# Minibinder variants against a PaaI family thioesterase

The starting design was a 90-residue minibinder that laid its second and third helices across strands and neighbouring loops of a PaaI family thioesterase from Eubacteriales. All structures and outcomes here were predicted computationally, and none was measured.

Target sequence: MKQILPENRGIEDNLFNAICTRFDELHAHQTFGISLTYMGPGTVGMKMITGQEFTTVQTRLHGGVIAALLDTAMGQAVVSLGKVGTVTLDMSLNYLAPVFLGTELEAEGNVIHAGRSTAVTEANVYDNNGKLVATSRGTFFVTNKPDITGAS

Starting binder: GKFPKSFKDKFTEEEREVIALKARGFAAMKSDLDDAANNPKTSAETLKILEESLQGFYNLTLSFLQENFGGAFDGVESYDDMLDLARVFS

A model of the two together, with the target as the first chain:
Amino acid sequence: MKQILPENRGIEDNLFNAICTRFDELHAHQTFGISLTYMGPGTVGMKMITGQEFTTVQTRLHGGVIAALLDTAMGQAVVSLGKVGTVTLDMSLNYLAPVFLGTELEAEGNVIHAGRSTAVTEANVYDNNGKLVATSRGTFFVTNKPDITGAS
Amino acid sequence: GKFPKSFKDKFTEEEREVIALKARGFAAMKSDLDDAANNPKTSAETLKILEESLQGFYNLTLSFLQENFGGAFDGVESYDDMLDLARVFS
């Protein structure tokens, strides 16, 4: 299991540790085998170890698993800005190459633009040779403190 | 606006919540795009990405509304109409 702390790329230490702890406690992340490799303001790296439980015919990894990794990378990039909640408004994906059993996937997620109420993000997934196998863009509705958004 | 405030009364509470999420999400994206467009530090590349994201979300939202509510949303023909929905379902 994960024993290496992710690289902190400029987040206040207490916040960084809290975010990493919450990331590792989520059951979906545990189920998919996703762990953080680095995190900075608006940027995140993560990895996923592929297993037989995620394959389809032959030894091809199910595309939905790659989509889950992309969504996680994009959402986490928004969380790394200190946002308290996010709801995916949309995402689009391009699958560029097949992935087979035994591949360790690496993902990077980045915020392209963070507005008051939304964030536009992108993510990429690479195989263990550095080949780009999938890319995505997504928009998230972000919830800030109620007093900041004018709701209360 | 194109839609009276009473328009929302045609829908169940669950339906209103989904419609509101979509319409208010669109309004939030539009507002953030307008802010970015007025900021001289926003690059042309970023503005293009934001504009494409807004258009894509508009198209998906309109398709969702048309597929799930019969003809009730046939009157949505523009961004301004979608913003009017955000007002109505606020």

On binder helix 2, A28 touched target F141, and M29 lay against target L89, T118 and T139. Binder D32 sat against target G115, hydrogen bonding to the backbone of R116, S117 and T118 and to the T118 side chain. Helix 3 placed T46 on target H113, I49 on target I112 and R137, L50 on target H113 and V120, and F57 on target L89 and D90. Each round mutated the best design so far.

## Round 1: D32P+L50G

D32P+L50G was predicted to weaken binding greatly, so the starting design was kept. The variant could not be placed reliably on the target. Proline lacks aspartate's hydrogen-bonding side chain, glycine cannot cover target H113 and V120, and either might also have disturbed its helix.

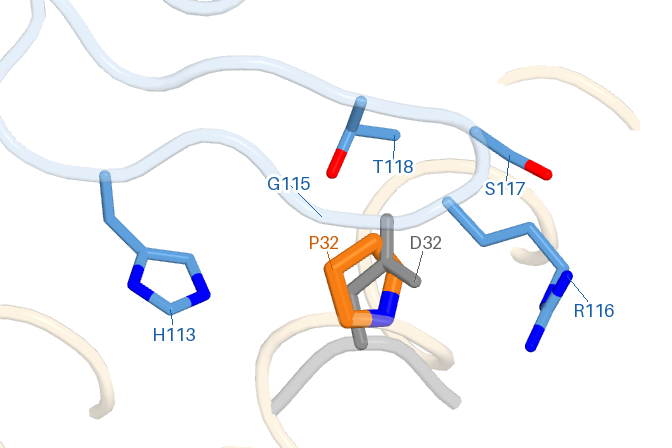
D32P laid onto the earlier design's pose, with the old side chain gray, the new one orange and target H113 and G115 to T118 blue. In every panel, a dashed line is a polar contact in that particular model; some don't hold up in repeat predictions, and the text doesn't count them.

## Round 2: G25L+D32T

With G25L+D32T, the modelled interaction became much weaker, and no dependable binding arrangement emerged. Binder G25 had only grazed target L89 and T118. Leucine added bulk there, while neutral, branched threonine may have been a poor substitute for a carboxylate facing the target backbone.

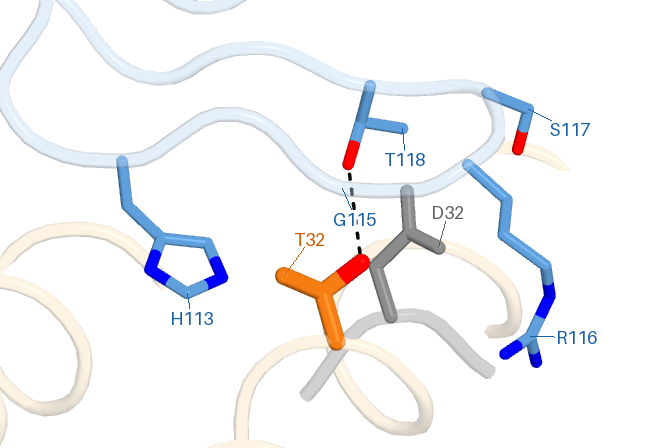
D32T beside target H113 and G115 to T118.

## Round 3: A36L+E52F

A36L+E52F scored far below the starting design, and its placement was uncertain. Binder A36 had lightly brushed target H113, as binder E52 had target R137. Crowding near the histidine or loss of a negative charge near the arginine was plausible, but such faint contacts explained little.

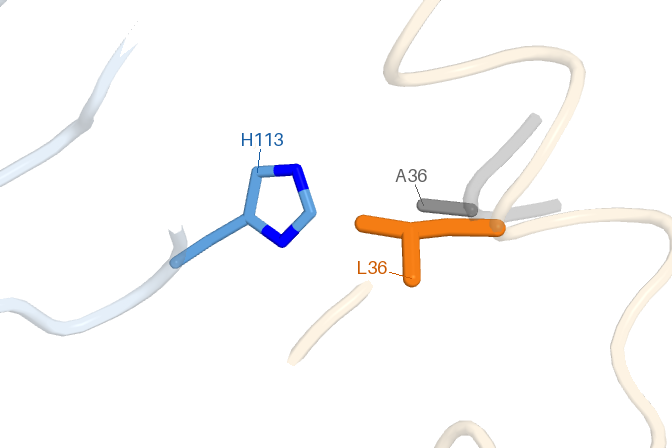
A36L beside target H113.

## Round 4: I49G+S53L

I49G+S53L was predicted to destabilize the complex severely, leaving its geometry unresolved. Glycine removed the side chain that had rested on target I112 and R137. Binder S53 had skimmed target D90, V120, R137 and T139, in a space perhaps too tight for leucine.

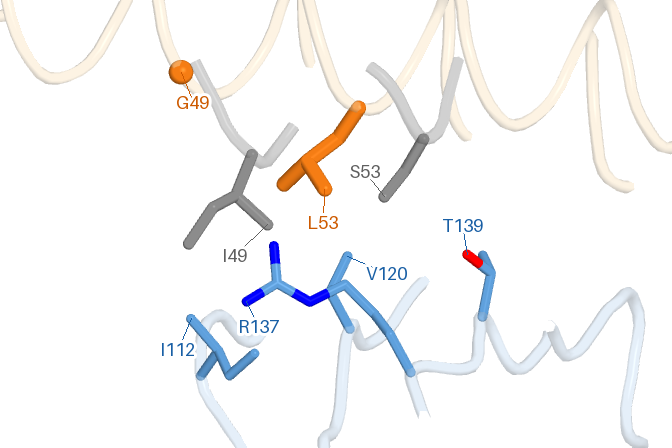
I49G+S53L with target I112, V120, R137 and T139.

## Round 5: R24A+F57V

R24A+F57V was predicted to strengthen binding, and both mutations were carried forward. Binder R24 had made no lasting contact, whereas A24 settled against target F141. Binder V57 still met target L89 but exchanged D90 for T139. Nearby, binder M29 shifted from target L89 to V120, which binder S53 also engaged. Smaller nonpolar side chains may have let the helices sit more snugly, though neither mutation was tested alone.

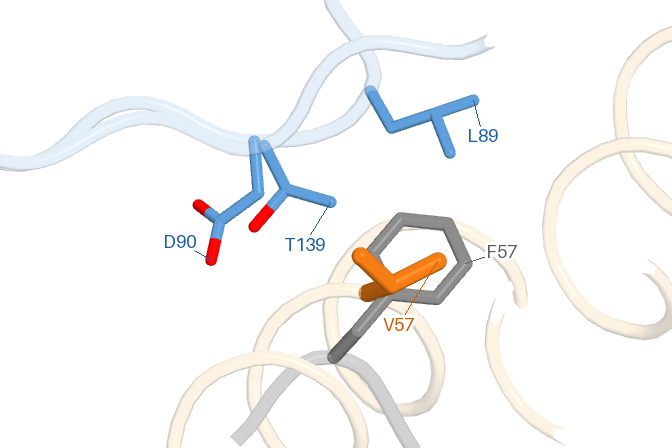
F57V with target L89, D90 and T139.

## Round 6: A28L+D32E

A28L+D32E was predicted to be highly damaging relative to the best design so far. No trustworthy pose was found. Glutamate kept the charge, but its extra carbon may have misaligned the hydrogen bonds to the target's R116 to T118 backbone. Leucine could also have crowded target F141, where alanine had fitted.

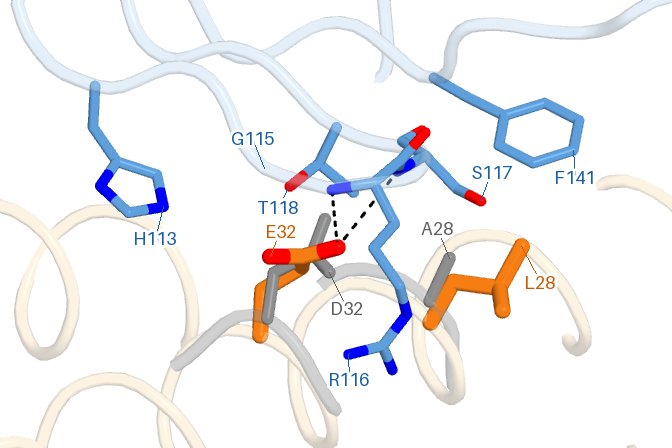
A28L+D32E with target H113, G115 to T118, and F141.

## Round 7: L21N+G25Y

The modelled interaction got weaker with L21N+G25Y. Binder Y25 reached target V87, L89 and F141, and binder S53 gained a hydrogen bond to target T139. However, polar N21 lost leucine's contact with target F141, binder A24 left that ring too, and binder M29 and S53 came off target V120. The new contacts apparently did not repay the lost packing.

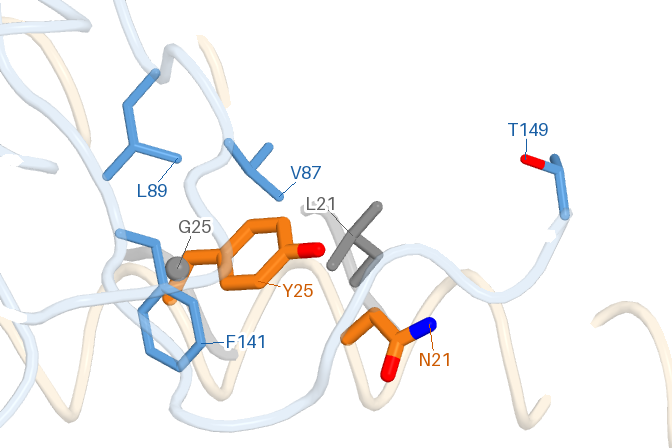
L21N+G25Y with target V87, L89, F141 and T149.

## Round 8: L21F+D32N

L21F+D32N scored far below the best design so far and had no clear position on the target. Asparagine is about the size of aspartate, but it loses the charge and replaces an acceptor oxygen with a donor group, probably a poorer match for backbone NH groups. Phenylalanine's bulk beside target F141 may also have contributed.

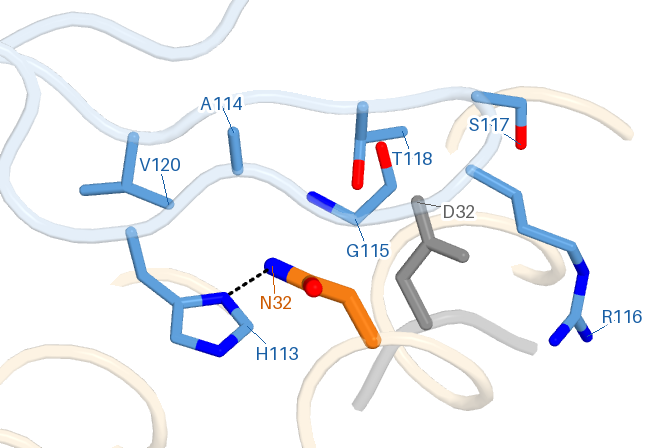
D32N with target H113 to T118 and V120.

## Round 9: A24P+I49V

A24P+I49V was predicted to weaken binding sharply, and its contacts could not be assigned reliably. Proline may have distorted helix 2 where it faced target F141. Valine remained nonpolar but offered less reach toward target I112 and R137.

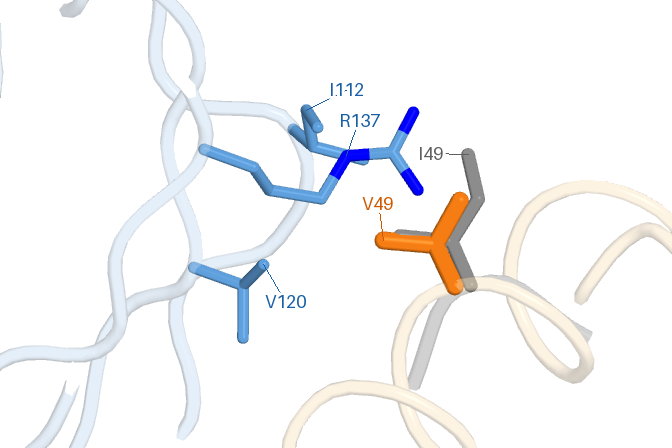
I49V with target I112, V120 and R137.

## Round 10: L21M+I49Q

After L21M+I49Q, the modelled interaction was far weaker, with the binder's orientation in doubt. Glutamine put a polar amide where isoleucine had covered target I112 and R137, and methionine brought a more flexible partner for target F141. Either could have loosened the packing.

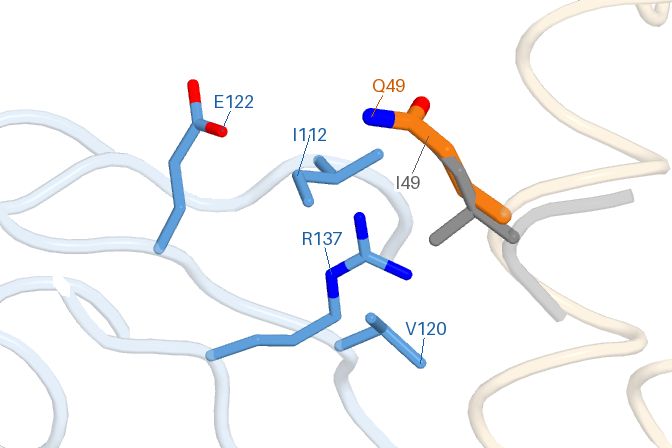
I49Q with target I112, V120, E122 and R137.

## Round 11: A24V+L60R

A24V+L60R was predicted to destabilize the complex. Binder L60 had scarcely reached target L89 and D90, and R60 formed a salt bridge with D90, which binder V57 now also touched. Yet binder V24 only grazed target F141, and binder L21 lost that ring. Binder M29 left target V120, and a salt bridge between binder E52 and target R137 disappeared. These losses seemed to outweigh the new charge pair.

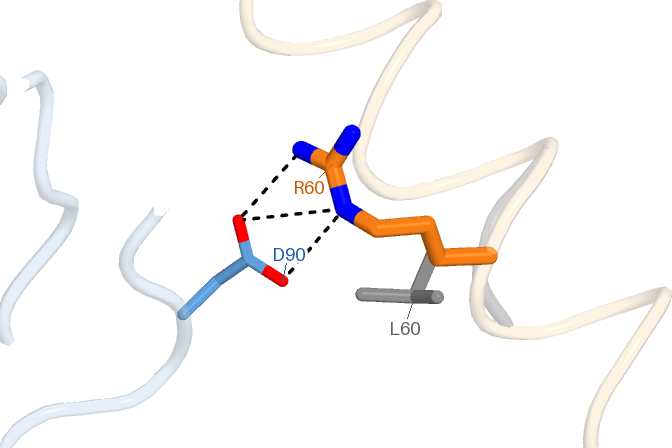
L60R beside target D90, with the old binder laid onto the new pose.

## Round 12: D32R+L50Y

D32R+L50Y was predicted to be very damaging and yielded no convincing bound structure. Arginine's length and positive charge probably conflicted with the target loop that had held aspartate. Tyrosine may have been too large for leucine's place against target H113 and V120.

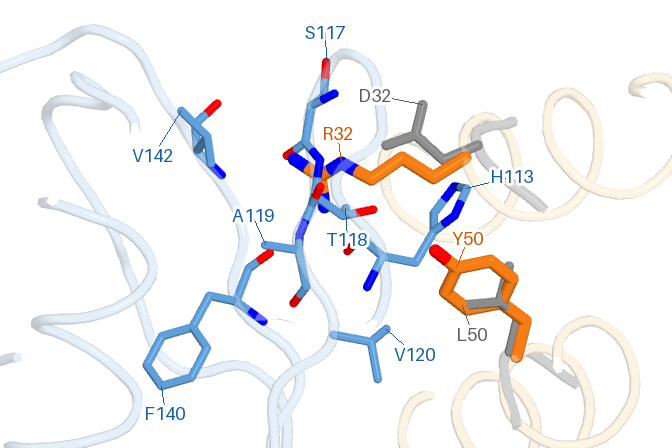
D32R+L50Y laid onto the earlier design's pose, with target H113, S117 to V120, F140 and V142.

## Round 13: M29F+L60S

With M29F+L60S, the modelled interaction became much stronger, and this variant became the best design so far. Binder F29 covered target T118, V120 and T139 just as methionine had, perhaps filling that patch better with its rigid ring. Binder S60 replaced leucine's marginal contacts with packing and a hydrogen bond to target D90, a suitable partner for a hydroxyl. Binder S53 lost its packing on target V120. The two mutations' contributions could not be separated.

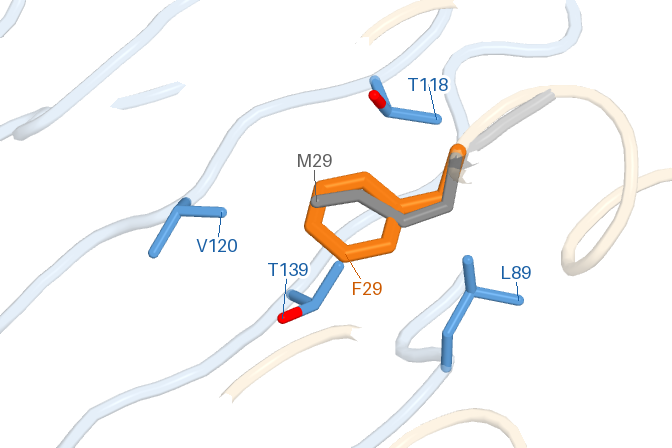
M29F with target L89, T118, V120 and T139.

## Round 14: G56V+S60N

G56V+S60N scored far below the best design so far. Binder N60 lost serine's hydrogen bond to target D90 and only brushed that residue and L89. Binder V56 pressed on D90, which glycine had hardly touched, and binder V57 joined it. Surrounding a carboxylate with nonpolar groups while removing its hydrogen-bond partner was probably costly.

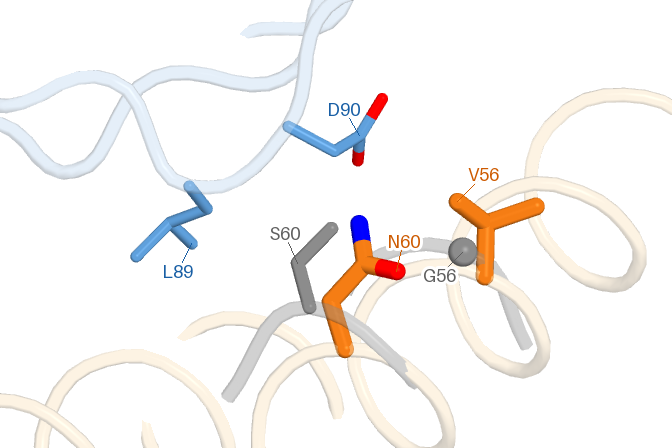
G56V+S60N with target L89 and D90.

## Round 15: A28H+D32Q

A28H+D32Q was predicted to weaken binding drastically, and the way the chains met was left uncertain. Glutamine, longer than aspartate and uncharged, likely matched the target's R116 to T118 backbone poorly. Histidine also put a larger, polar ring where alanine had met target F141.

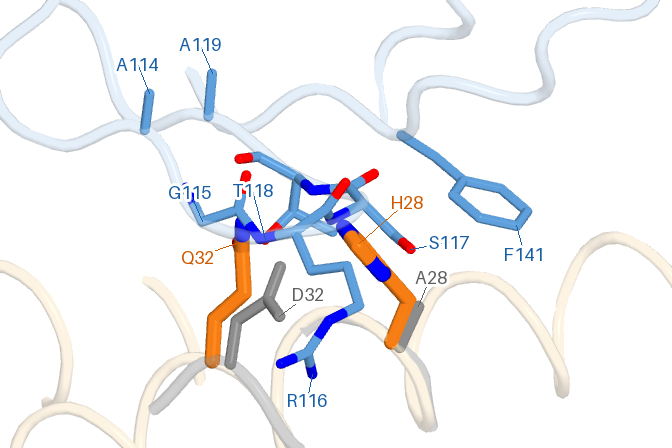
A28H+D32Q laid onto the earlier design's pose, with target A114 to A119 and F141.

## The final design and what the target favored

The best design overall came from round 13, carried R24A+M29F+F57V+L60S and scored far above the start, with a confidently predicted interface.

Final binder: GKFPKSFKDKFTEEEREVIALKAAGFAAFKSDLDDAANNPKTSAETLKILEESLQGVYNSTLSFLQENFGGAFDGVESYDDMLDLARVFS

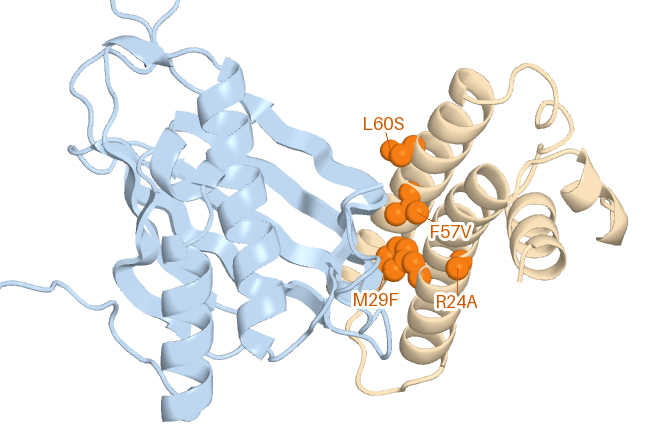
The final complex, with the target pale blue, the binder pale orange and side chains differing from the start as orange spheres.

On binder helix 2, the predictions favored aspartate at position 32, hydrogen bonded to the target's R116 to T118 backbone. Every replacement scored far lower, although each came with a second mutation. They also favored L21 and the small A24 and A28 around target F141, and aromatic F29 over target T118, V120 and T139.

On helix 3, the preferred design had aliphatic side chains: I49 on target I112 and R137, L50 on target H113 and V120, and compact V57 on target L89 and T139. Small, polar S60 hydrogen bonded to target D90. Across the two helices, acidic D35 and E52 formed salt bridges with target R116 and R137, respectively.

As far as paired mutations could show, the predictions disfavored introducing proline or glycine into the contact helices, enlarging binder A24 or A28, making position 21 or 49 polar, and crowding target D90 with nonpolar groups. A new salt bridge or aromatic contact brought no net predicted benefit when packing on target F141 and V120 was lost along with it.